Student: The residue that stands out at this site is a histidine on a target loop, with three binder residues leaning on it at once. The target is a lipoprotein from Bacillus, perhaps only one domain of it, and the binder is a nanobody. These are the starting sequences.
Target: MTRTIWTCLFMLLLATSLCACQSVQQFESKRPSAEEVLALDEQADLFQWGKTVYEANVDWTHQLTVTKDQQLGVIQKTAAKHFHHGTATHLKKGTAIYSVKERNDLLIAELNGQIIIYAAHAEG
Starting binder: QVKLEESGGGLVQAGGSLRLSCAASGSTYDIVTMGWFRQAPGKEREFVADINLETGSTYYADSVKGRFTIYRDNYKNTVYLQMNSLKPEDTAVYYCNALSESNPNLYWGQGTQVTVSS

Structure prediction before any mutation:
Amino acid sequence: MTRTIWTCLFMLLLATSLCACQSVQQFESKRPSAEEVLALDEQADLFQWGKTVYEANVDWTHQLTVTKDQQLGVIQKTAAKHFHHGTATHLKKGTAIYSVKERNDLLIAELNGQIIIYAAHAEG
Amino acid sequence: QVKLEESGGGLVQAGGSLRLSCAASGSTYDIVTMGWFRQAPGKEREFVADINLETGSTYYADSVKGRFTIYRDNYKNTVYLQMNSLKPEDTAVYYCNALSESNPNLYWGQGTQVTVSS
């Protein structure tokens, strides 16, 4: 009786350890690169900010009301490849990029008095 | 965990020059840009210039283009703003900022006053 209880407890502890390891492996998924996103959708309107890719016209953002917060900087380059911080597929160099008061997974581009909402791809 | 310290502000006559400095300390290894904003009394904080620390690319607001130059000291995590041909309209508190690779928001300095008299 005591050895059977002991072995069951040991197997339960091993199972929980394996689940934790699997969760850690899944949590290590990287943010997609701009090139990876464009491989799936060549027409994507995106830019890289820091190491994170932000994409326009994401379905779940269409119903949101967002408040422009502060300017973070500007788009530095328009290009189809070789993405760095501030590289965009469609936005022109000098386009102002703003934070959003309500959420940290959105950025706003301001173009000709209109705002465009960009959503972050995948977080760690 | 990034601390920014500005220096070099002061009072200068119109047509004069100043150089602002901003030293970054703390967890600085992943900073991708450093730059400057300014805020005049009763106005919103406005972009002045930035520099991409990986590529060296710079961008300037139209109001300062040709008069201001941003550059860096690779050795000391320091950026500079050389301000030439200063105008009374350049009077503001100048704020250094930095963007880290993993944080979409800016780190800010406390600011340095620039006053341009006519």

Tutor: Residues are numbered sequentially along each chain. That histidine is the target's His85, touched by the binder's Val32 and Thr33 in CDR1 and Leu99 in CDR3. Around it, CDR2 faces the target's Gln76, Val74 and Lys93, and Glu101 in CDR3 pairs with Lys51. Every structure and every verdict on binding here is computed, not measured.

Student: The starting design is the first reference. Trial 1 makes four mutations: Asp50Asn, Glu54Gln and Tyr59His in CDR2, and Leu106Phe in CDR3. Asp50 grazes Gly73, Val74 and Gln76, Glu54 grazes His84, Tyr59 lies over Val74, Lys93 and Gly94, and Leu106 covers Leu72. Does this variant enhance binding to the target?

Tutor: No, it is predicted to reduce binding, by a large margin, so the reference stays. The model settles on no trustworthy pose, so there are no new contacts to read, and four simultaneous changes hide which one matters.

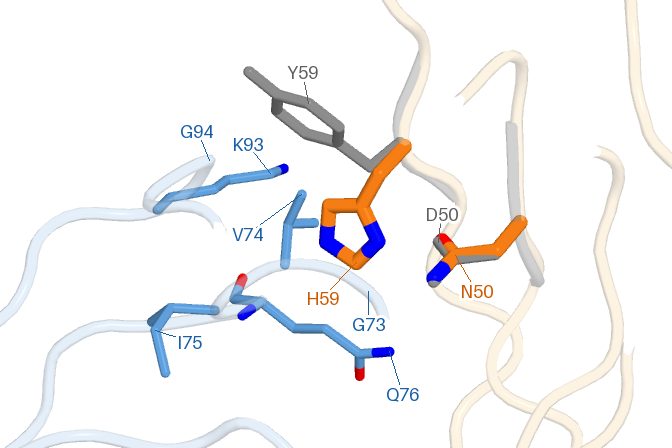
Tyr59His and Asp50Asn laid onto the earlier pose, old side chains gray, new ones orange, and target residues including Val74, Gln76 and Lys93 blue. Only one of the repeated predictions is pictured each time, with dashes for its possible hydrogen bonds; the text follows the consensus of the predictions, so the two can differ.

Student: Trial 2 makes one mutation, Leu106Met, where Leu106 covers the target's Leu72. Could it weaken the interaction?

Tutor: Yes, the prediction is that it weakens it greatly, and the reference is unchanged. Again no reliable pose emerges. Methionine is also nonpolar, so polarity isn't the issue; its more flexible chain may suit this spot less well, though that is an inference.

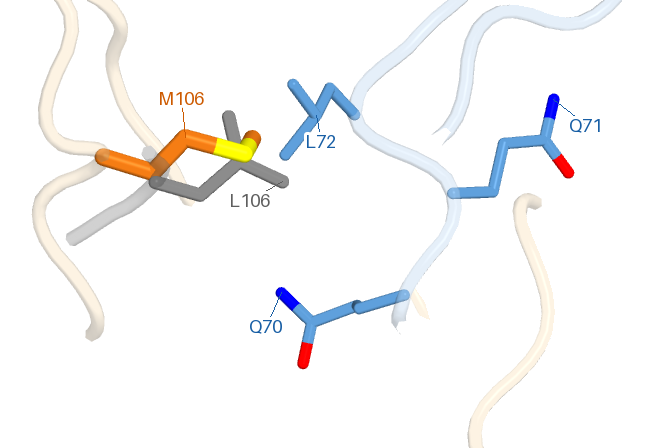
Leu106Met beside the target's Gln70, Gln71 and Leu72.

Student: Trial 3 is Thr33Ser in CDR1. Thr33 rests against His85. What happens to affinity?

Tutor: Predicted affinity rises, and this variant becomes the reference. Ser33 only skims His85, yet elsewhere Asp50 now hydrogen-bonds to Gln76, and Glu54 to the backbone of His85. Serine is smaller than threonine, which may let the binder settle closer; since this mutation is alone, the gain belongs to it.

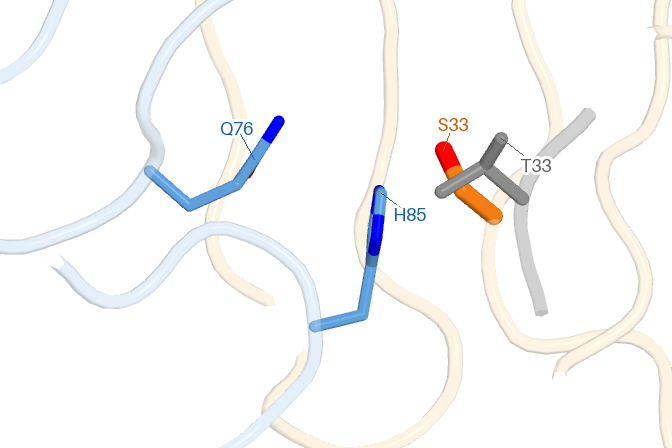
Thr33Ser beside the target's Gln76 and His85.

Student: Trial 4 combines Asp50Gly, Glu54Tyr, Glu101Ala and Pro104Ala. Asp50 and Glu54 have the hydrogen bonds just described. Glu101 pairs backbone to backbone with Lys51 and forms a salt bridge with it, and Pro104 lightly touches Trp49, Tyr54 and Leu72. Does the variant enhance binding?

Tutor: No, binding is predicted to drop sharply, and the reference holds. The model gives no dependable pose. One likely contributor is Glu101Ala, because alanine has no charge to offer Lys51, but the trial can't separate the four.

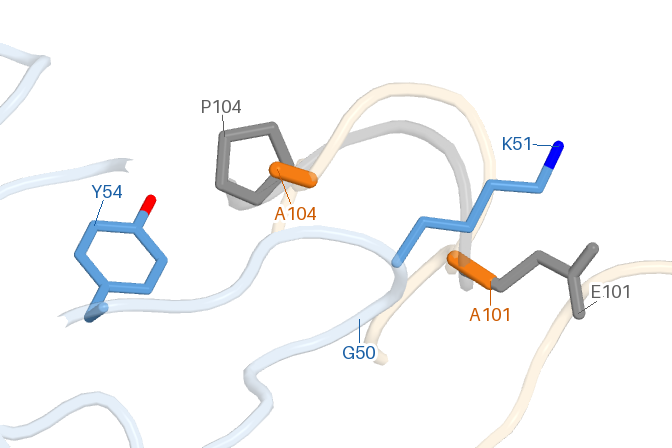
Glu101Ala and Pro104Ala laid onto the earlier pose, near the target's Gly50, Lys51 and Tyr54.

Student: Trial 5 pairs Asn52Ser with Glu54Tyr, both in CDR2. Each old side chain hydrogen-bonds to the backbone of His85. Could the pair weaken the interaction?

Tutor: Yes, it likely weakens it, and by a lot in the model, so the reference stays. Ser52 merely brushes Gln76, Tyr54 lies on His84, and Glu101 loses its salt bridge with Lys51. Both hydrogen bonds to His85 are gone, which probably costs more than the tyrosine's new contact returns.

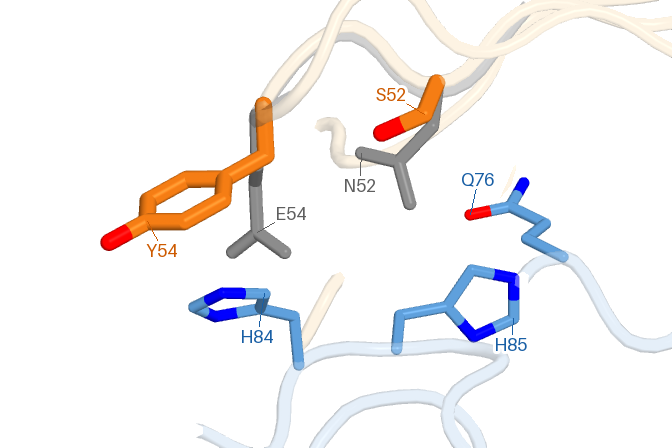
Glu54Tyr and Asn52Ser beside the target's Gln76, His84 and His85.

Student: Trial 6 joins Val32Leu in CDR1 to Thr55Met in CDR2. Val32 sits against His85 and Thr55 against His84. What happens to affinity?

Tutor: Predicted affinity falls steeply, and the reference is kept. Leu32 leaves His85 for Gly50, while Met55 stays on His84. Ser57 gains a hydrogen bond to Gln76, but Glu101 loses its backbone pairing with Lys51. The larger leucine may fit poorly beside His85, though Thr55Met could share the blame.

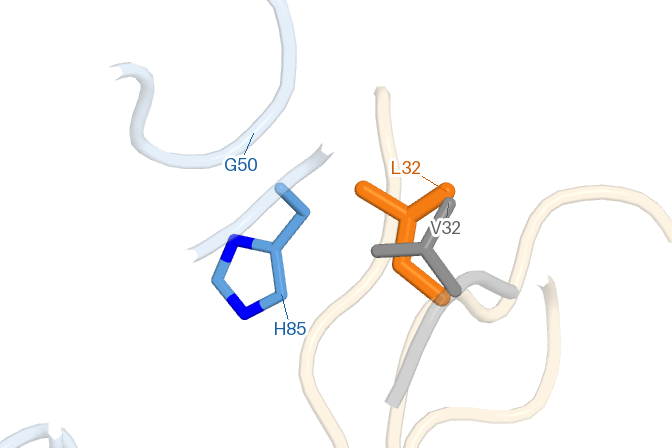
Val32Leu beside the target's Gly50 and His85.

Student: Trial 7 makes two conservative-looking mutations, Asp50Asn and Glu54Asp. Asp50 hydrogen-bonds to Gln76, and Glu54 to the backbone of His85. Does this enhance binding?

Tutor: No, it is predicted to reduce binding greatly, so the reference remains. Asn50 keeps its hydrogen bond to Gln76, but Asp54 has no lasting contact, and Phe47 comes off Gln71. Aspartate is shorter than glutamate, so it may simply not reach; the part played by Asp50Asn is unresolved.

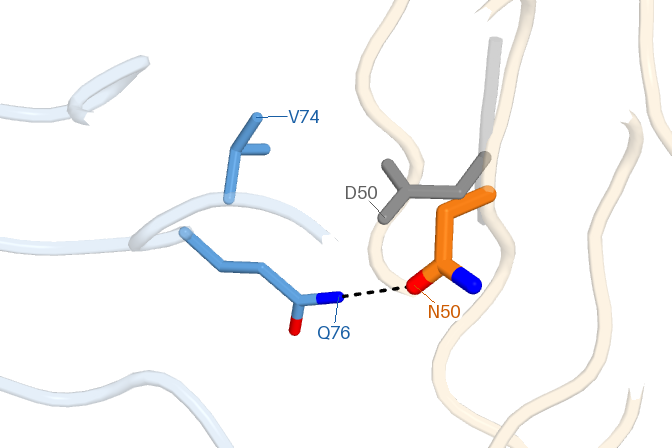
Asp50Asn beside the target's Val74 and Gln76.

Student: Trial 8 combines Thr28Val in CDR1 with Leu99Ile in CDR3. Thr28 has no steady contact with the target, while Leu99 lies against Trp49 and His85. Could this weaken the interaction?

Tutor: Unlikely; the prediction is that it strengthens it, and the variant becomes the reference. Val28 still makes no steady contact, Ile99 holds the same two residues, and Phe47 no longer rests on Gln71. The contacts therefore don't explain the gain, and neither mutation can claim it alone.

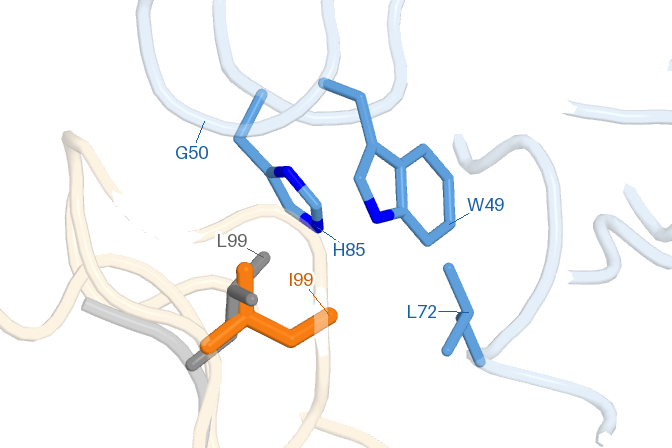
Leu99Ile beside the target's Trp49, Gly50, Leu72 and His85.

Student: Trial 9 brings Ser33Arg, Asp50Val, Asn52Asp and Leu106Ser. Ser33 skims Gln76 and His85, Asp50 hydrogen-bonds to Gln76, Asn52 hydrogen-bonds to both Gln76 and the backbone of His85, and Leu106 covers Leu72. What happens to affinity?

Tutor: Predicted affinity falls heavily, and the reference stands. No pose can be relied on. Valine's side chain can't make the hydrogen bond that Asp50 made, which is one plausible loss among four changes.

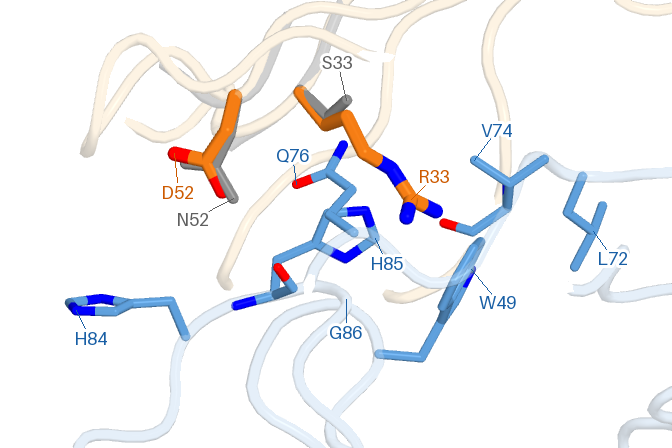
Ser33Arg and Asn52Asp laid onto the earlier pose, near the target's Trp49, Gln76, His84 and His85.

Student: Trial 10 pairs Tyr29Ser in CDR1 with Ser102Tyr in CDR3. Tyr29 has no steady contact, and Ser102 only grazes Arg31. Does it enhance binding?

Tutor: No, binding is predicted to be about the same, so the reference isn't replaced. Tyr102 does lie across Arg31 and Lys51, and Trp108 settles on Gln70. A large aromatic ring can cover more surface than serine, but here the added contact brings no clear predicted benefit.

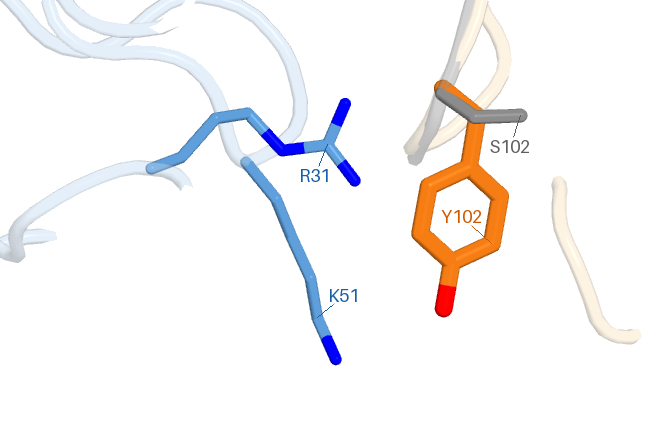
Ser102Tyr beside the target's Arg31 and Lys51.

Student: Trial 11, still against the trial 8 design, pairs Ser33Tyr with Pro104Met. Ser33 skims Gln76 and His85, and Pro104 hydrogen-bonds to Trp49 through its own backbone. Could this weaken the interaction?

Tutor: Yes, it likely does, severely by the model's estimate, and the reference is unchanged. The predicted pose can't be trusted. Tyrosine is much bulkier than serine, so crowding at position 33 is a reasonable suspicion, but Pro104Met is not ruled out.

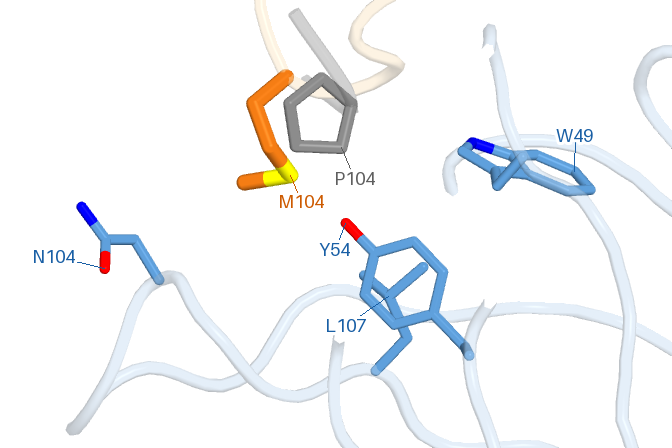
Pro104Met laid onto the earlier pose, near the target's Trp49, Tyr54, Asn104 and Leu107.

Student: Trial 12 takes Tyr29Ser and Ser102Tyr again and adds Ser100Ala and Leu106Pro. Tyr29 touches nothing steadily, Ser100 grazes Gly50, Ser102 grazes Arg31, and Leu106 covers Leu72. What happens to affinity?

Tutor: Predicted affinity rises, and all four mutations carry forward in the new reference. Tyr102 again covers Arg31 and Lys51, Ala100 still grazes Gly50, and Pro106 stays on Leu72. The first pair made little difference in trial 10, so the gain appears only with the added pair. Proline's rigidity may help the loop, but Ser100Ala isn't separated from it.

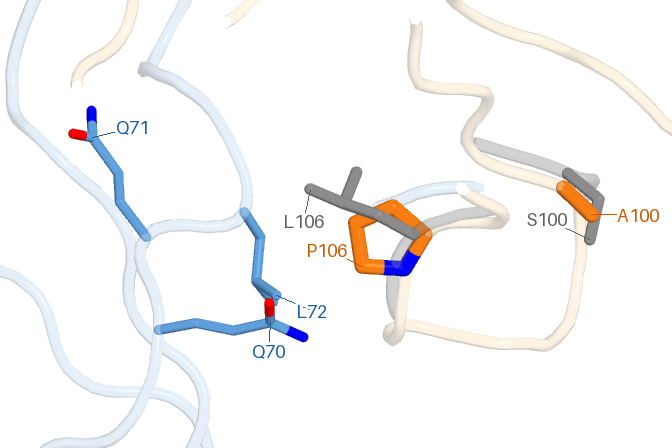
Leu106Pro and Ser100Ala, with the target's Gln70, Gln71 and Leu72.

Student: Trial 13 changes Asp50Thr, Tyr59Arg, Ile99Val and Pro104Ser. Asp50 hydrogen-bonds to Gln76, Tyr59 lies over Val74, Lys93 and Gly94, Ile99 rests on Trp49 and His85, and Pro104 on Leu107. Does the variant enhance binding?

Tutor: No, the model has it reducing binding greatly, and the reference stays. Thr50 loses the hydrogen bond, Val99 drops Trp49, and Ser104 has only glancing contacts. Arg59 still covers Val74 and Lys93 and reaches Gln76, but its positive charge sits close to that of Lys93, a likely penalty. New contacts from Phe37 to Leu72 and Glu54 to His84 don't compensate.

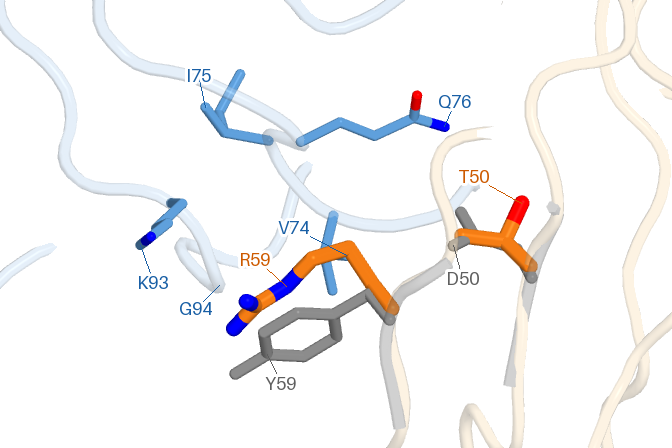
Tyr59Arg and Asp50Thr beside the target's Val74, Gln76, Lys93 and Gly94.

Student: Trial 14 pairs Ser33Trp with Tyr102Glu. Ser33 skims Gln76 and His85, and Tyr102 covers Arg31 and Lys51. Could this weaken the interaction?

Tutor: Yes, it likely weakens it, with a large predicted loss, so the reference is kept. Yet Trp33 lies firmly on Gln76 and His85, and Glu102 forms a salt bridge with Arg31. The listed contacts don't account for the loss; tryptophan's bulk may strain the fit.

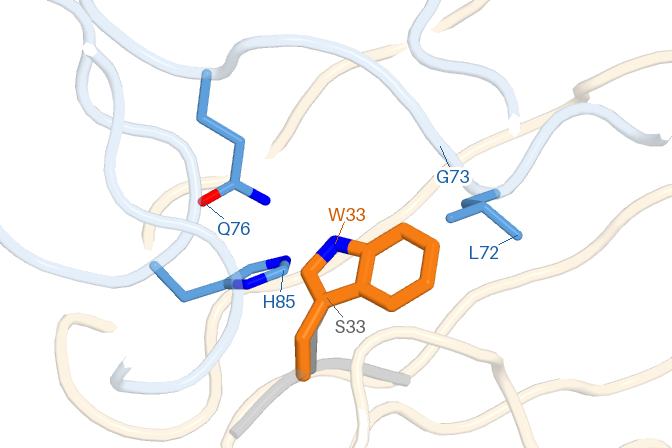
Ser33Trp beside the target's Leu72, Gly73, Gln76 and His85.

Student: Trial 15 makes Asp50Glu, Glu54Ala, Glu101Asp and Tyr102Gln. Asp50 hydrogen-bonds to Gln76, Glu54 now just grazes Lys51, His84 and His85, Glu101 pairs with the backbone of Lys51, and Tyr102 covers Arg31 and Lys51. What happens to affinity?

Tutor: Predicted affinity falls, plainly but less drastically than in the other setbacks, and the reference stays. Glu50 keeps Gln76 and adds the backbone of Val74; Asp101 keeps its pairing and adds a salt bridge with Lys51. Ala54 barely meets His84, and Gln102 hydrogen-bonds to Arg31 but leaves Lys51. Losing the broad tyrosine ring may matter, though the trial doesn't isolate it.

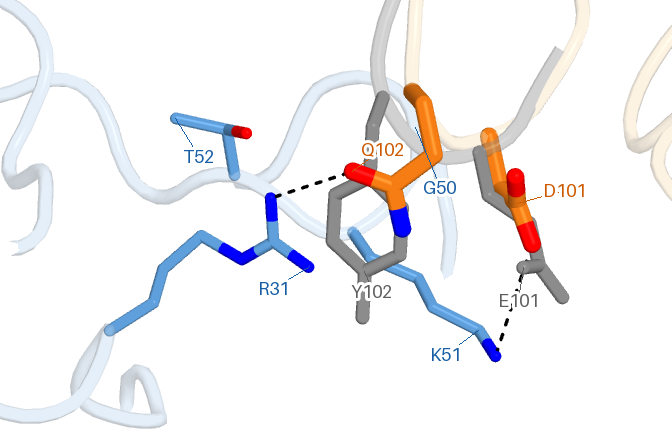
Glu101Asp and Tyr102Gln beside the target's Arg31, Gly50, Lys51 and Thr52.

Student: Trial 16 is a single mutation, Asn52Arg. Asn52 hydrogen-bonds to Gln76 and to the backbone of His85. Does it enhance binding?

Tutor: No, it is predicted to reduce binding greatly, and the reference stands. Arg52 keeps both hydrogen bonds, adds one to the backbone of Val74, and lies on Gln76 and His85. The contacts don't explain the loss. Arginine's extra size and charge may carry a cost that they don't show.

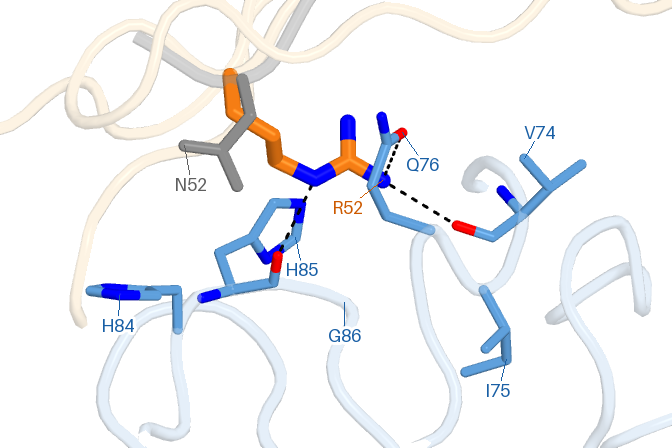
Asn52Arg beside the target's Val74, Gln76, His84 and His85.

Student: Which design finishes as the overall best?

Tutor: The trial 12 design, predicted to be far better than the start. It carries Thr28Val, Tyr29Ser, Thr33Ser, Leu99Ile, Ser100Ala, Ser102Tyr and Leu106Pro. Whether it really binds is unknown.
Final binder: QVKLEESGGGLVQAGGSLRLSCAASGSVSDIVSMGWFRQAPGKEREFVADINLETGSTYYADSVKGRFTIYRDNYKNTVYLQMNSLKPEDTAVYYCNAIAEYNPNPYWGQGTQVTVSS

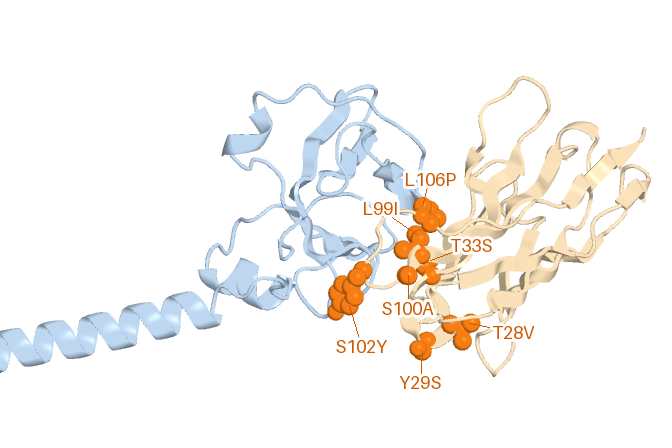
The whole final complex, target pale blue and binder pale orange, with the side chains that differ from the start as orange spheres.

Student: What should a designer take from this about the target?

Tutor: The predictions favor a small residue at position 33, beside His85: serine gains alone, while arginine, tyrosine and tryptophan all appear in losing combinations. They favor keeping Asn52, which bonds to Gln76 and His85; arginine fails there alone, and serine and aspartate fail in company.

Position 106 needs a compact nonpolar side chain over Leu72. Leucine serves, proline is in the best design, and methionine loses alone, so being nonpolar isn't enough.

Other lessons are less certain because mutations came together. Keep Asp50 for Gln76, and an acidic residue at 101 facing Lys51. Keep Tyr59 over Val74 and Lys93, avoiding a positive charge there. Val32 on His85, Thr55 on His84 and Pro104 near Leu107 also look best left alone. At 99, isoleucine against Trp49 and His85 is a sound choice, and at 102 tyrosine can cover Arg31 and Lys51, though its own benefit is unproven.

Above all, don't simply count contacts: Trp33 and Arg52 both gain them in variants predicted to bind far worse.